Target, a bacterial tRNA methyltransferase: METRKVDTQIDITKEICPMTYVKTKLKLETMTSGQVLEVILRDGEPLTNVPKSIMAEGHKILDVRQDGEFYKLLIERR

Starting nanobody (VHH): EVQLLESGGGEVQPGGSLRLSCAASGFTISSYAMSWYRQAPGKQREWVSTIQSDGSTQYAESVKGRFTISRDNAKNTLYLQMSSLRAEDTAVYYCARLSVTNSPDDADVHLVWGQGTLVTVKP

Predicted starting complex, target first:
């Protein structure tokens, strides 16, 4: 497995819509193009909607990995 | 067409063992994170175990030391070896694949599910 260096991480496992997306979006806005954000999120609404929303903003999903009951989403800032 | 078909469920006495199988078609099992979940009557579906594409494994605390996830890449089949079974392990067990669609028009991340196999641990 090729790994990308994670520049920063946020944990939104305790958030609900719309804060899951809002916190992810705000964090990405503090980053520079090409930097990598790791997001820790739950199954259900966050797993479905956060990737969809951030990709609509032009960011890239580099990887998604299940980590127990949670998921780690790697996002490359546009 | 992606399909996951679980088998191996049945009735067993406390302390007994079962091996569940999940035959996968339409994709290569070793390219994805594969998981087992279970759902007991009247309860939410809960995560049991995951094997990552790189082969590393993870277990829910409630099954650690009793259950073993594995795969046979040549048979494209996921397994769950269950031992020291307890009444609280009674549930429908589901095989799942983590799916990523990475298209500009249809970005999505979700689990693809099998139909489940029933495990009953008799009192």
């Amino acid at each position: 497995m090729e790994t990308r260096k994670v520049d920063t991480q946020i944990d939104i496992t305790k958030e609900i819509c719309p804060m899951t997306y809002v916190k992810t979006k705000l964090k990405l806005e503090t980053m520079t193009s090409g930097q990598v954000l790791e997001v820790i999120l739950r199954d259900g609404e966050p797993l479905t909607n956060v990737p969809k929303s951030i990709m609509a903003e032009g960011h890239k999903i580099l990887d998604v990995r299940q980590d127990g009951e949670f998921y780690k989403l790697l996002i490359e800032r546009r | 067409e992606v399909q996951l078909l679980e088998s191996g469920g049945g009735e067993v006495q406390p302390g007994g063992s079962l091996r569940l199988s999940c035959a996968a078609s339409g994709f290569t099992i070793s390219s994805y994170a594969m998981s087992w979940y279970r759902q007991a009557p009247g309860k939410q579906r809960e995560w049991v175990s995951t094997i990552q594409s790189d082969g590393s494994t993870q277990y829910a605390e409630s099954v650690k030391g009793r259950f073993t996830i594995s795969r046979d890449n040549a048979k494209n089949t996921l397994y769950l070896q269950m031992s020291s079974l307890r009444a609280e392990d009674t549930a429908v067990y589901y095989c799942a694949r983590l799916s990523v669609t990475n298209s500009p028009d249809d970005a999505d991340v979700h689990l693809v599910w099998g139909q489940g196999t029933l495990v009953t641990v008799k009192p």

The target site combines a helix bearing L47, P51, K52 and M55, strand residues including I61, V64, R65, Q66, D67 and Y71, and loop residues D43, G68 and E69. The binder's CDR3 covers the hydrophobic portion, while CDR1, CDR2 and the framework hydrogen-bond around target Q66. Numbering is sequential along each chain, and mutations are always in the binder.

All structures and effects on binding here are computational predictions, not measurements. Each variant is compared with the parent sequence, the best design up to that point.

## Variant 1

Q: What does S35N/Q52L/L98F/S103Y do to the starting design?

A: Predicted binding is reduced. In the parent, binder S35 and Q52 hydrogen-bond to target Q66, and binder L98 rests against target V64, R65 and Y71. Leucine cannot make side-chain hydrogen bonds and phenylalanine needs extra room, but the variant has no reliable placement, so no single mutation can be blamed.

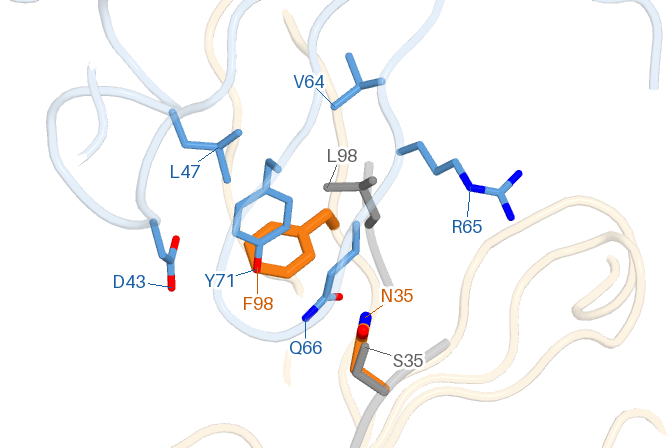
L98F and S35N are overlaid on the parent's pose near target V64, R65, Q66 and Y71, with old side chains gray, new ones orange and target residues blue. Throughout, dashed lines are the polar contacts of just the one model drawn; some don't hold up in repeat predictions, and the text doesn't count them.

## Variant 2

Q: How does L98V, in CDR3, fare?

A: Computed binding goes down, and the binder's position becomes uncertain. Valine is hydrophobic but shorter than leucine, so it may fail to span target V64, R65 and Y71.

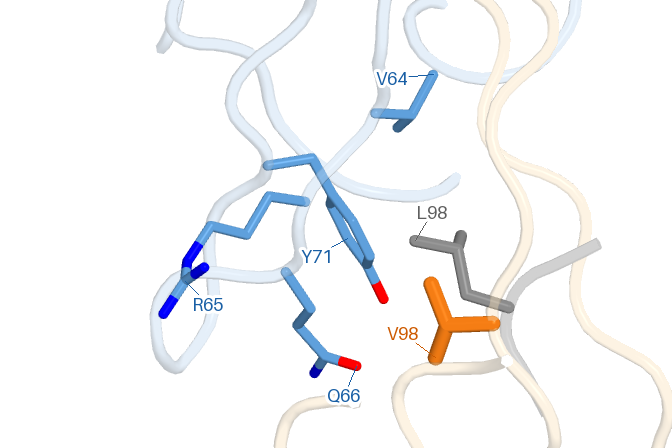
L98V is laid onto the parent's pose beside target V64, R65, Q66 and Y71.

## Variant 3

Q: What follows from Q58E/N102Y/S103D/A107V?

A: Predicted binding is improved, and this becomes the parent sequence. Where alanine meets only target M55, binder V107 also reaches target P51 and makes a backbone hydrogen bond to K52. Binder Y102 trades a hydrogen bond to target I61's backbone for packing against that residue. Binder E58 keeps the bond to target G68's backbone but brings a negative charge near target D67.

Elsewhere, a salt bridge forms between binder D106 and target K52, while one between binder D54 and target R65 disappears. Added hydrophobic coverage plausibly helps, though the mutations' contributions cannot be separated.

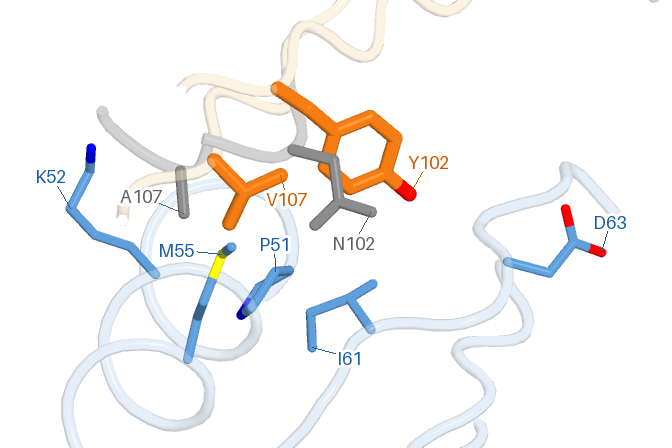
A107V and N102Y appear with target P51, K52, M55 and I61.

## Variant 4

Q: What is the effect of V109H in CDR3?

A: It brings a large predicted loss. Binder V109 sits among target L47, P51 and V64, all nonpolar. Histidine yields no dependable bound structure, probably because its ring is too large and polar for this patch.

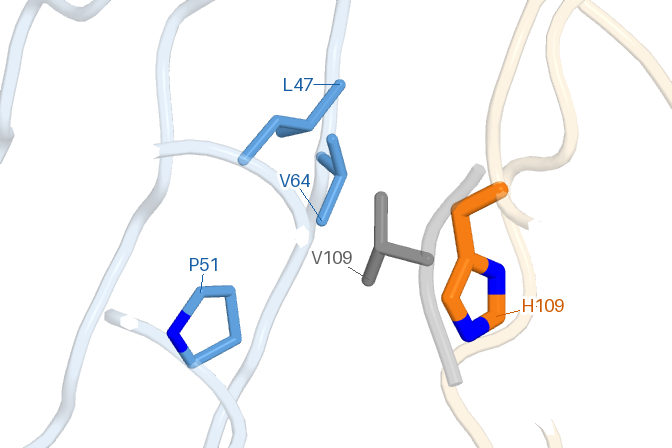
V109H is shown with target L47, P51 and V64.

## Variant 5

Q: How does Y102L change the picture?

A: The variant is predicted to bind more tightly and is carried forward. Tyrosine lies against target I61, whereas leucine touches both I61 and V64, suggesting that a compact aliphatic group fits this strand better. Binder L111 also gains contact with target D43, although binder D106 loses its salt bridge.

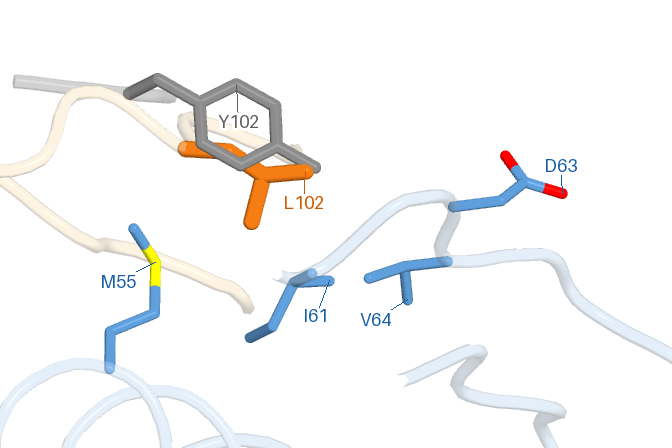
Y102L appears beside target M55, I61, D63 and V64.

## Variant 6

Q: What happens with L102I/P104V/V107D/L111R?

A: Computed binding drops sharply, leaving no trustworthy arrangement to inspect. In the parent, binder V107 covers target P51, K52 and M55, and binder L111 leans on target D43 and Y71. Burying charges at these positions may cost more than pairing with target K52 or D43 could repay, but the other mutations may also contribute.

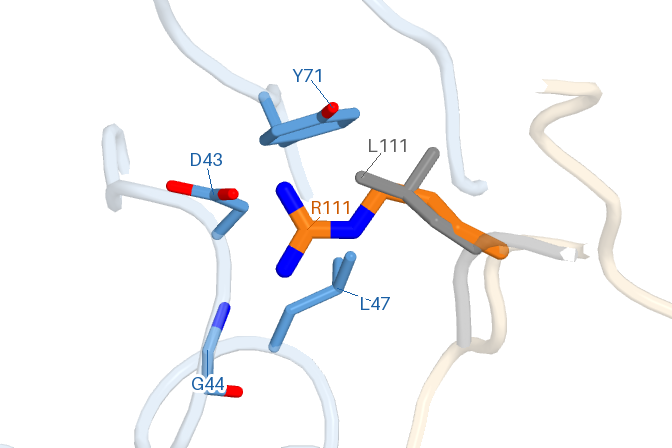
L111R is superimposed on the parent's pose near target D43, G44, L47 and Y71.

## Variant 7

Q: Where does V100T leave predicted binding?

A: It is greatly reduced, and the complex cannot be modelled with confidence. Binder V100 contacts target V64. Threonine has nearly the same shape but swaps a methyl for a hydroxyl, so the likely cost is putting a polar group against a nonpolar partner.

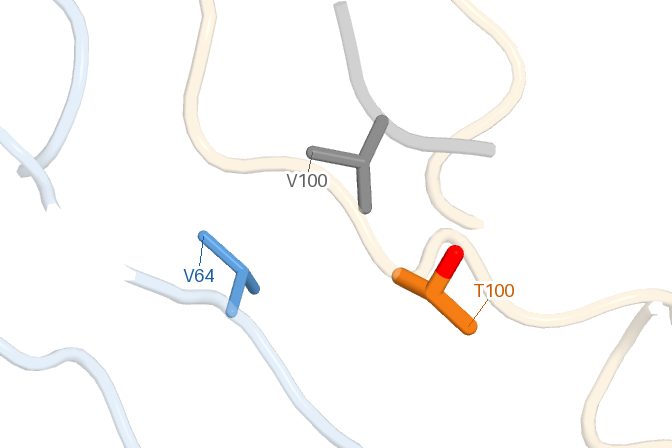
V100T is laid onto the parent's pose next to target V64.

## Variant 8

Q: How does V107W compare with the parent sequence?

A: It is computed to be unfavorable. Tryptophan keeps valine's contacts with target P51, K52 and M55 and extends to I61 and V64. However, binder L102 loses target I61, and binder Y37 and T50 lose hydrogen bonds to target Y71 and Q66, respectively. The large ring seems to win its contacts by unsettling others.

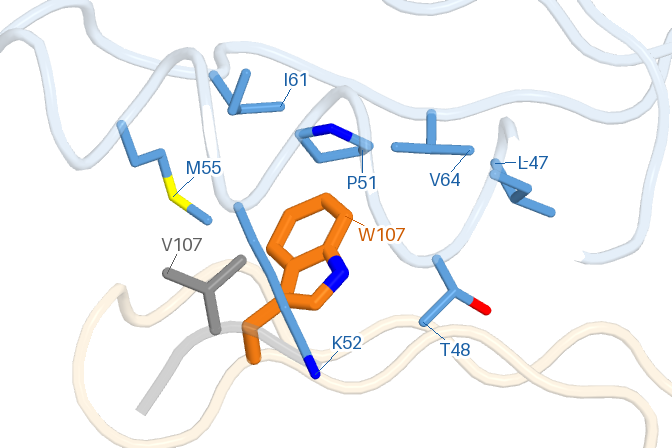
V107W is shown among target P51, K52, M55, I61 and V64.

## Variant 9

Q: What does D103S, a return to the starting residue, do?

A: Computed binding goes up, making this the parent sequence. Both side chains only graze target M55, so direct contacts do not explain the gain. Binder V107 recovers its backbone hydrogen bond to target K52 while binder L102 loses target V64, which may reflect a small shift in CDR3.

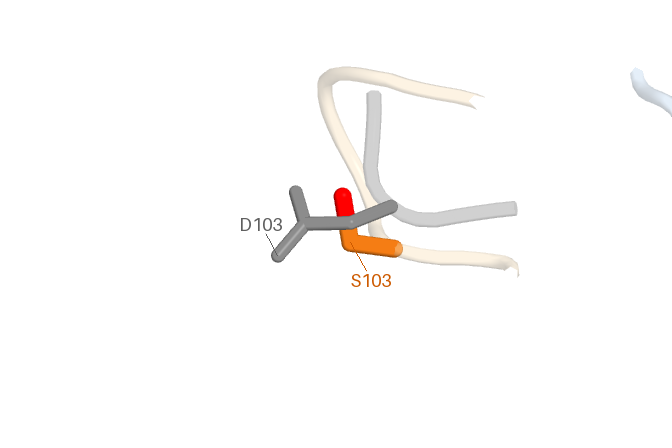
D103S is shown with no target residue close enough to draw.

## Variant 10

Q: What comes of S35D/E58T/V107I/L111R?

A: The variant is predicted to bind far more weakly, with no well-defined position on the target. The mutations alter the binder's hydrogen-bonding partners for target Q66 and G68, along with its packing against the helix and target Y71. L111R also occurs in variant 6, but neither variant isolates it.

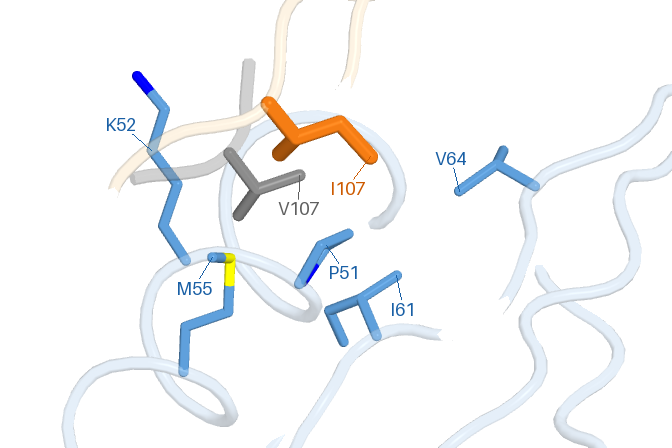
V107I appears with target P51, K52, M55, I61 and V64.

## Variant 11

Q: How does L111Y fare?

A: Predicted binding is strongly reduced. Binder L111 fits against target D43 and Y71, where a longer, rigid ring may lack room. No reliable complex emerges to confirm this.

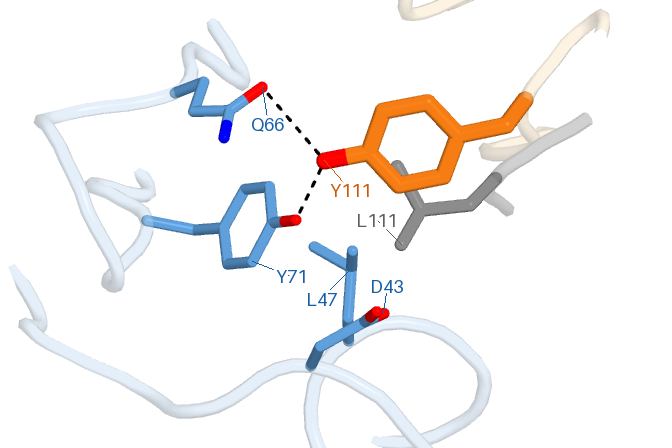
L111Y is shown near target D43, L47, Q66 and Y71.

## Variant 12

Q: And what about L111W?

A: This is also a large predicted loss. Tryptophan hydrogen-bonds to target D43 and contacts Q66 and Y71, but binder V109 loses touch with target P51. The contacts hardly explain so large a drop, though together with L111Y it suggests that aromatic bulk fits poorly here.

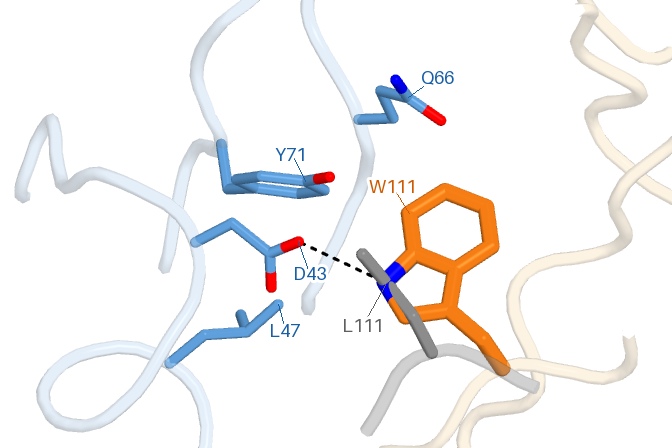
L111W appears near target D43, L47, Q66 and Y71.

## Variant 13

Q: What is the effect of D108G in CDR3?

A: Computed binding goes down steeply. Binder D108 only brushes target K52, and glycine makes no consistent contact, but neighboring binder V107 loses its backbone hydrogen bond to K52. Glycine's flexibility may loosen the segment that presents binder V107 and V109.

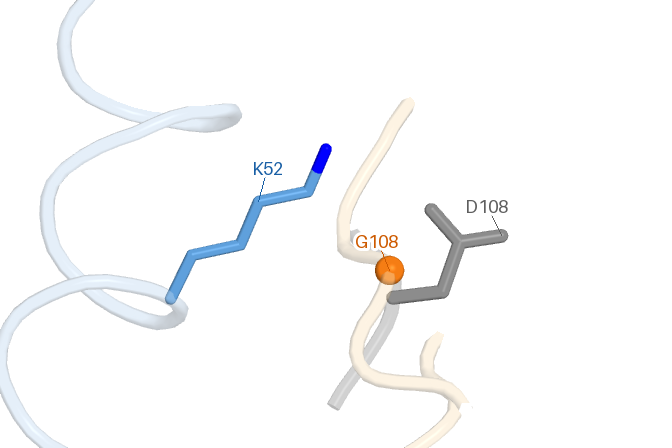
D108G is shown beside target K52.

## Variant 14

Q: What does T50S/L98V/D106I/L111F do?

A: It is computed to be highly unfavorable, and the bound geometry is unclear. In the current parent, binder T50 hydrogen-bonds to target Q66, and binder D106 again pairs with target K52. L98V is unfavorable alone in an earlier parent, and L111F resembles the other aromatic replacements, so both are plausible contributors.

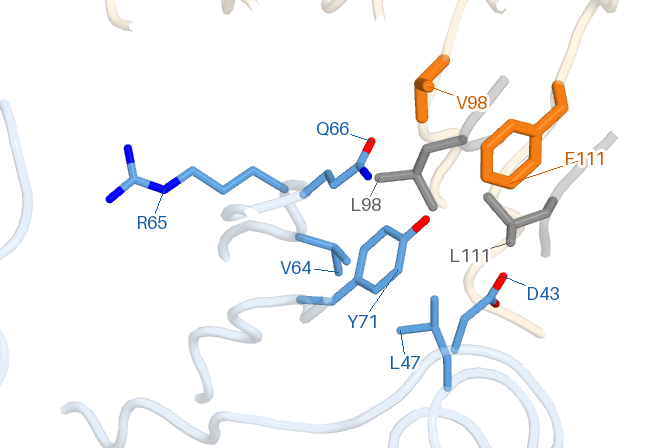
L98V and L111F appear with target D43, V64, R65, Q66 and Y71.

## Variant 15

Q: What happens when D106K reverses a charge?

A: Predicted binding is essentially unchanged, and the parent sequence keeps D106. Lysine gives up the salt bridge to target K52 and merely skims M55, while binder V107 loses its backbone hydrogen bond. The salt bridge apparently adds little, consistent with variant 5. Losing that hydrogen bond is also unlikely to explain D108G by itself.

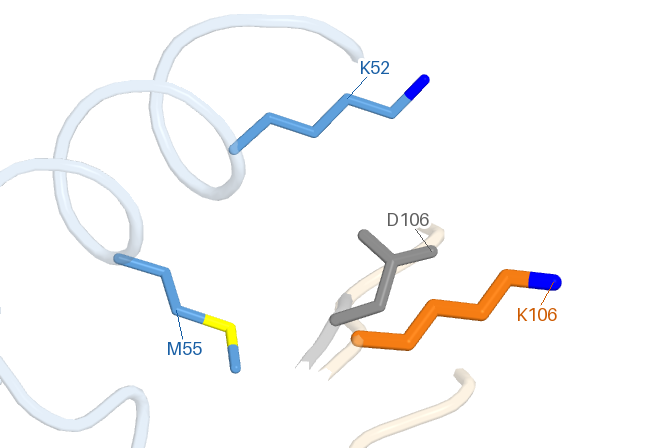
D106K is shown with target K52 and M55.

## Variant 16

Q: How does L98W compare with the parent sequence?

A: It is predicted to bind much more weakly and cannot be placed reliably. Binder L98 now nestles against target R65, Q66 and Y71, where tryptophan is probably too large. Since the smaller valine also loses, this position seems to select for size and shape.

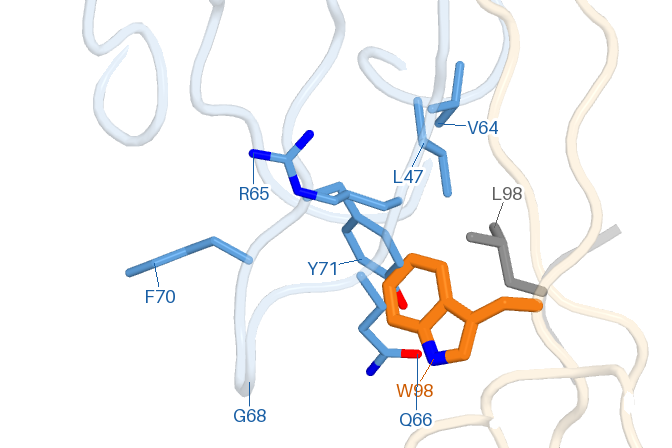
L98W is overlaid on the parent's pose near target V64, R65, Q66 and Y71.

## Variant 17

Q: What does S35T do in CDR1?

A: Computed binding stays about level, so S35 is retained. Threonine preserves the hydroxyl and its hydrogen bond to target Q66. Binder T50 and Q52 lose their bonds to that residue, but T50 finds target G68's backbone and binder R45 pairs with target D43, so the changes may offset one another.

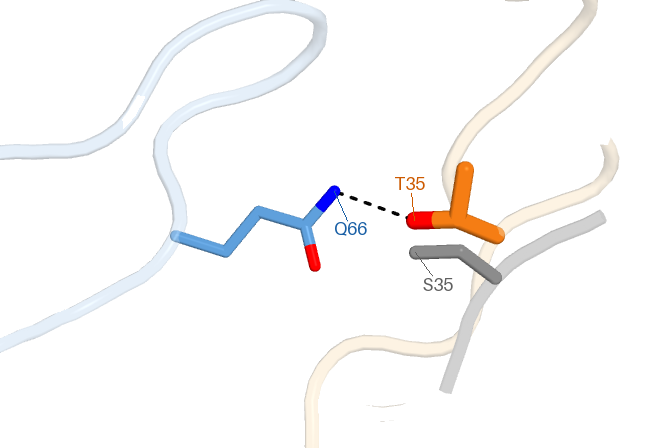
S35T appears beside target Q66.

## What the target wants

The best design is variant 9, which carries Q58E/N102L/A107V relative to the start. Its predicted binding is greatly improved, and its modelled interface is moderately confident.

Its sequence: EVQLLESGGGEVQPGGSLRLSCAASGFTISSYAMSWYRQAPGKQREWVSTIQSDGSTEYAESVKGRFTISRDNAKNTLYLQMSSLRAEDTAVYYCARLSVTLSPDDVDVHLVWGQGTLVTVKP

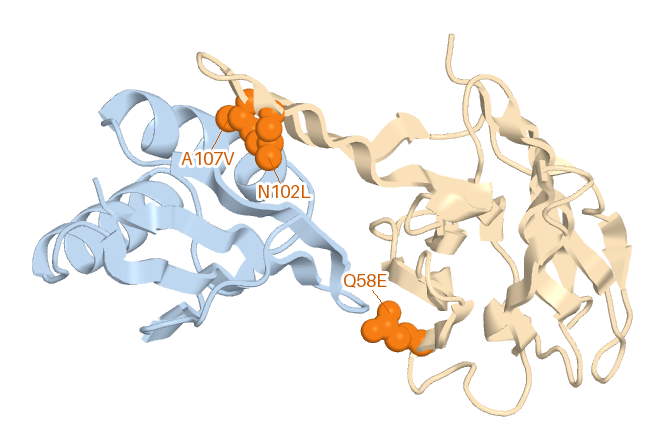
The whole complex shows the target in pale blue and the binder in pale orange, with the Q58E/N102L/A107V side chains as orange spheres.

The predictions favor a CDR3 face of medium-sized aliphatic side chains. Binder L98 and L111 flank target Y71, binder V100 and L102 cover target V64 and I61, and binder V107 and V109 meet the target helix around P51.

Beside this face, the modelled interface keeps small hydroxyl-bearing residues at binder positions 35 and 50 for target Q66, with serine or threonine serving at 35. Binder Y37, Q52 and E58 add hydrogen bonds, and binder W47 covers target G68 and E69. Within CDR3, serine is favored over aspartate at 103, while 106 accepts either charge.

The predictions argue against bulky aromatics at binder positions 98, 107 and 111, a shorter side chain at 98, polar replacements at 100 and 109, and glycine at 108. They favor side chains that fit the surface closely over larger ones that simply touch more of it.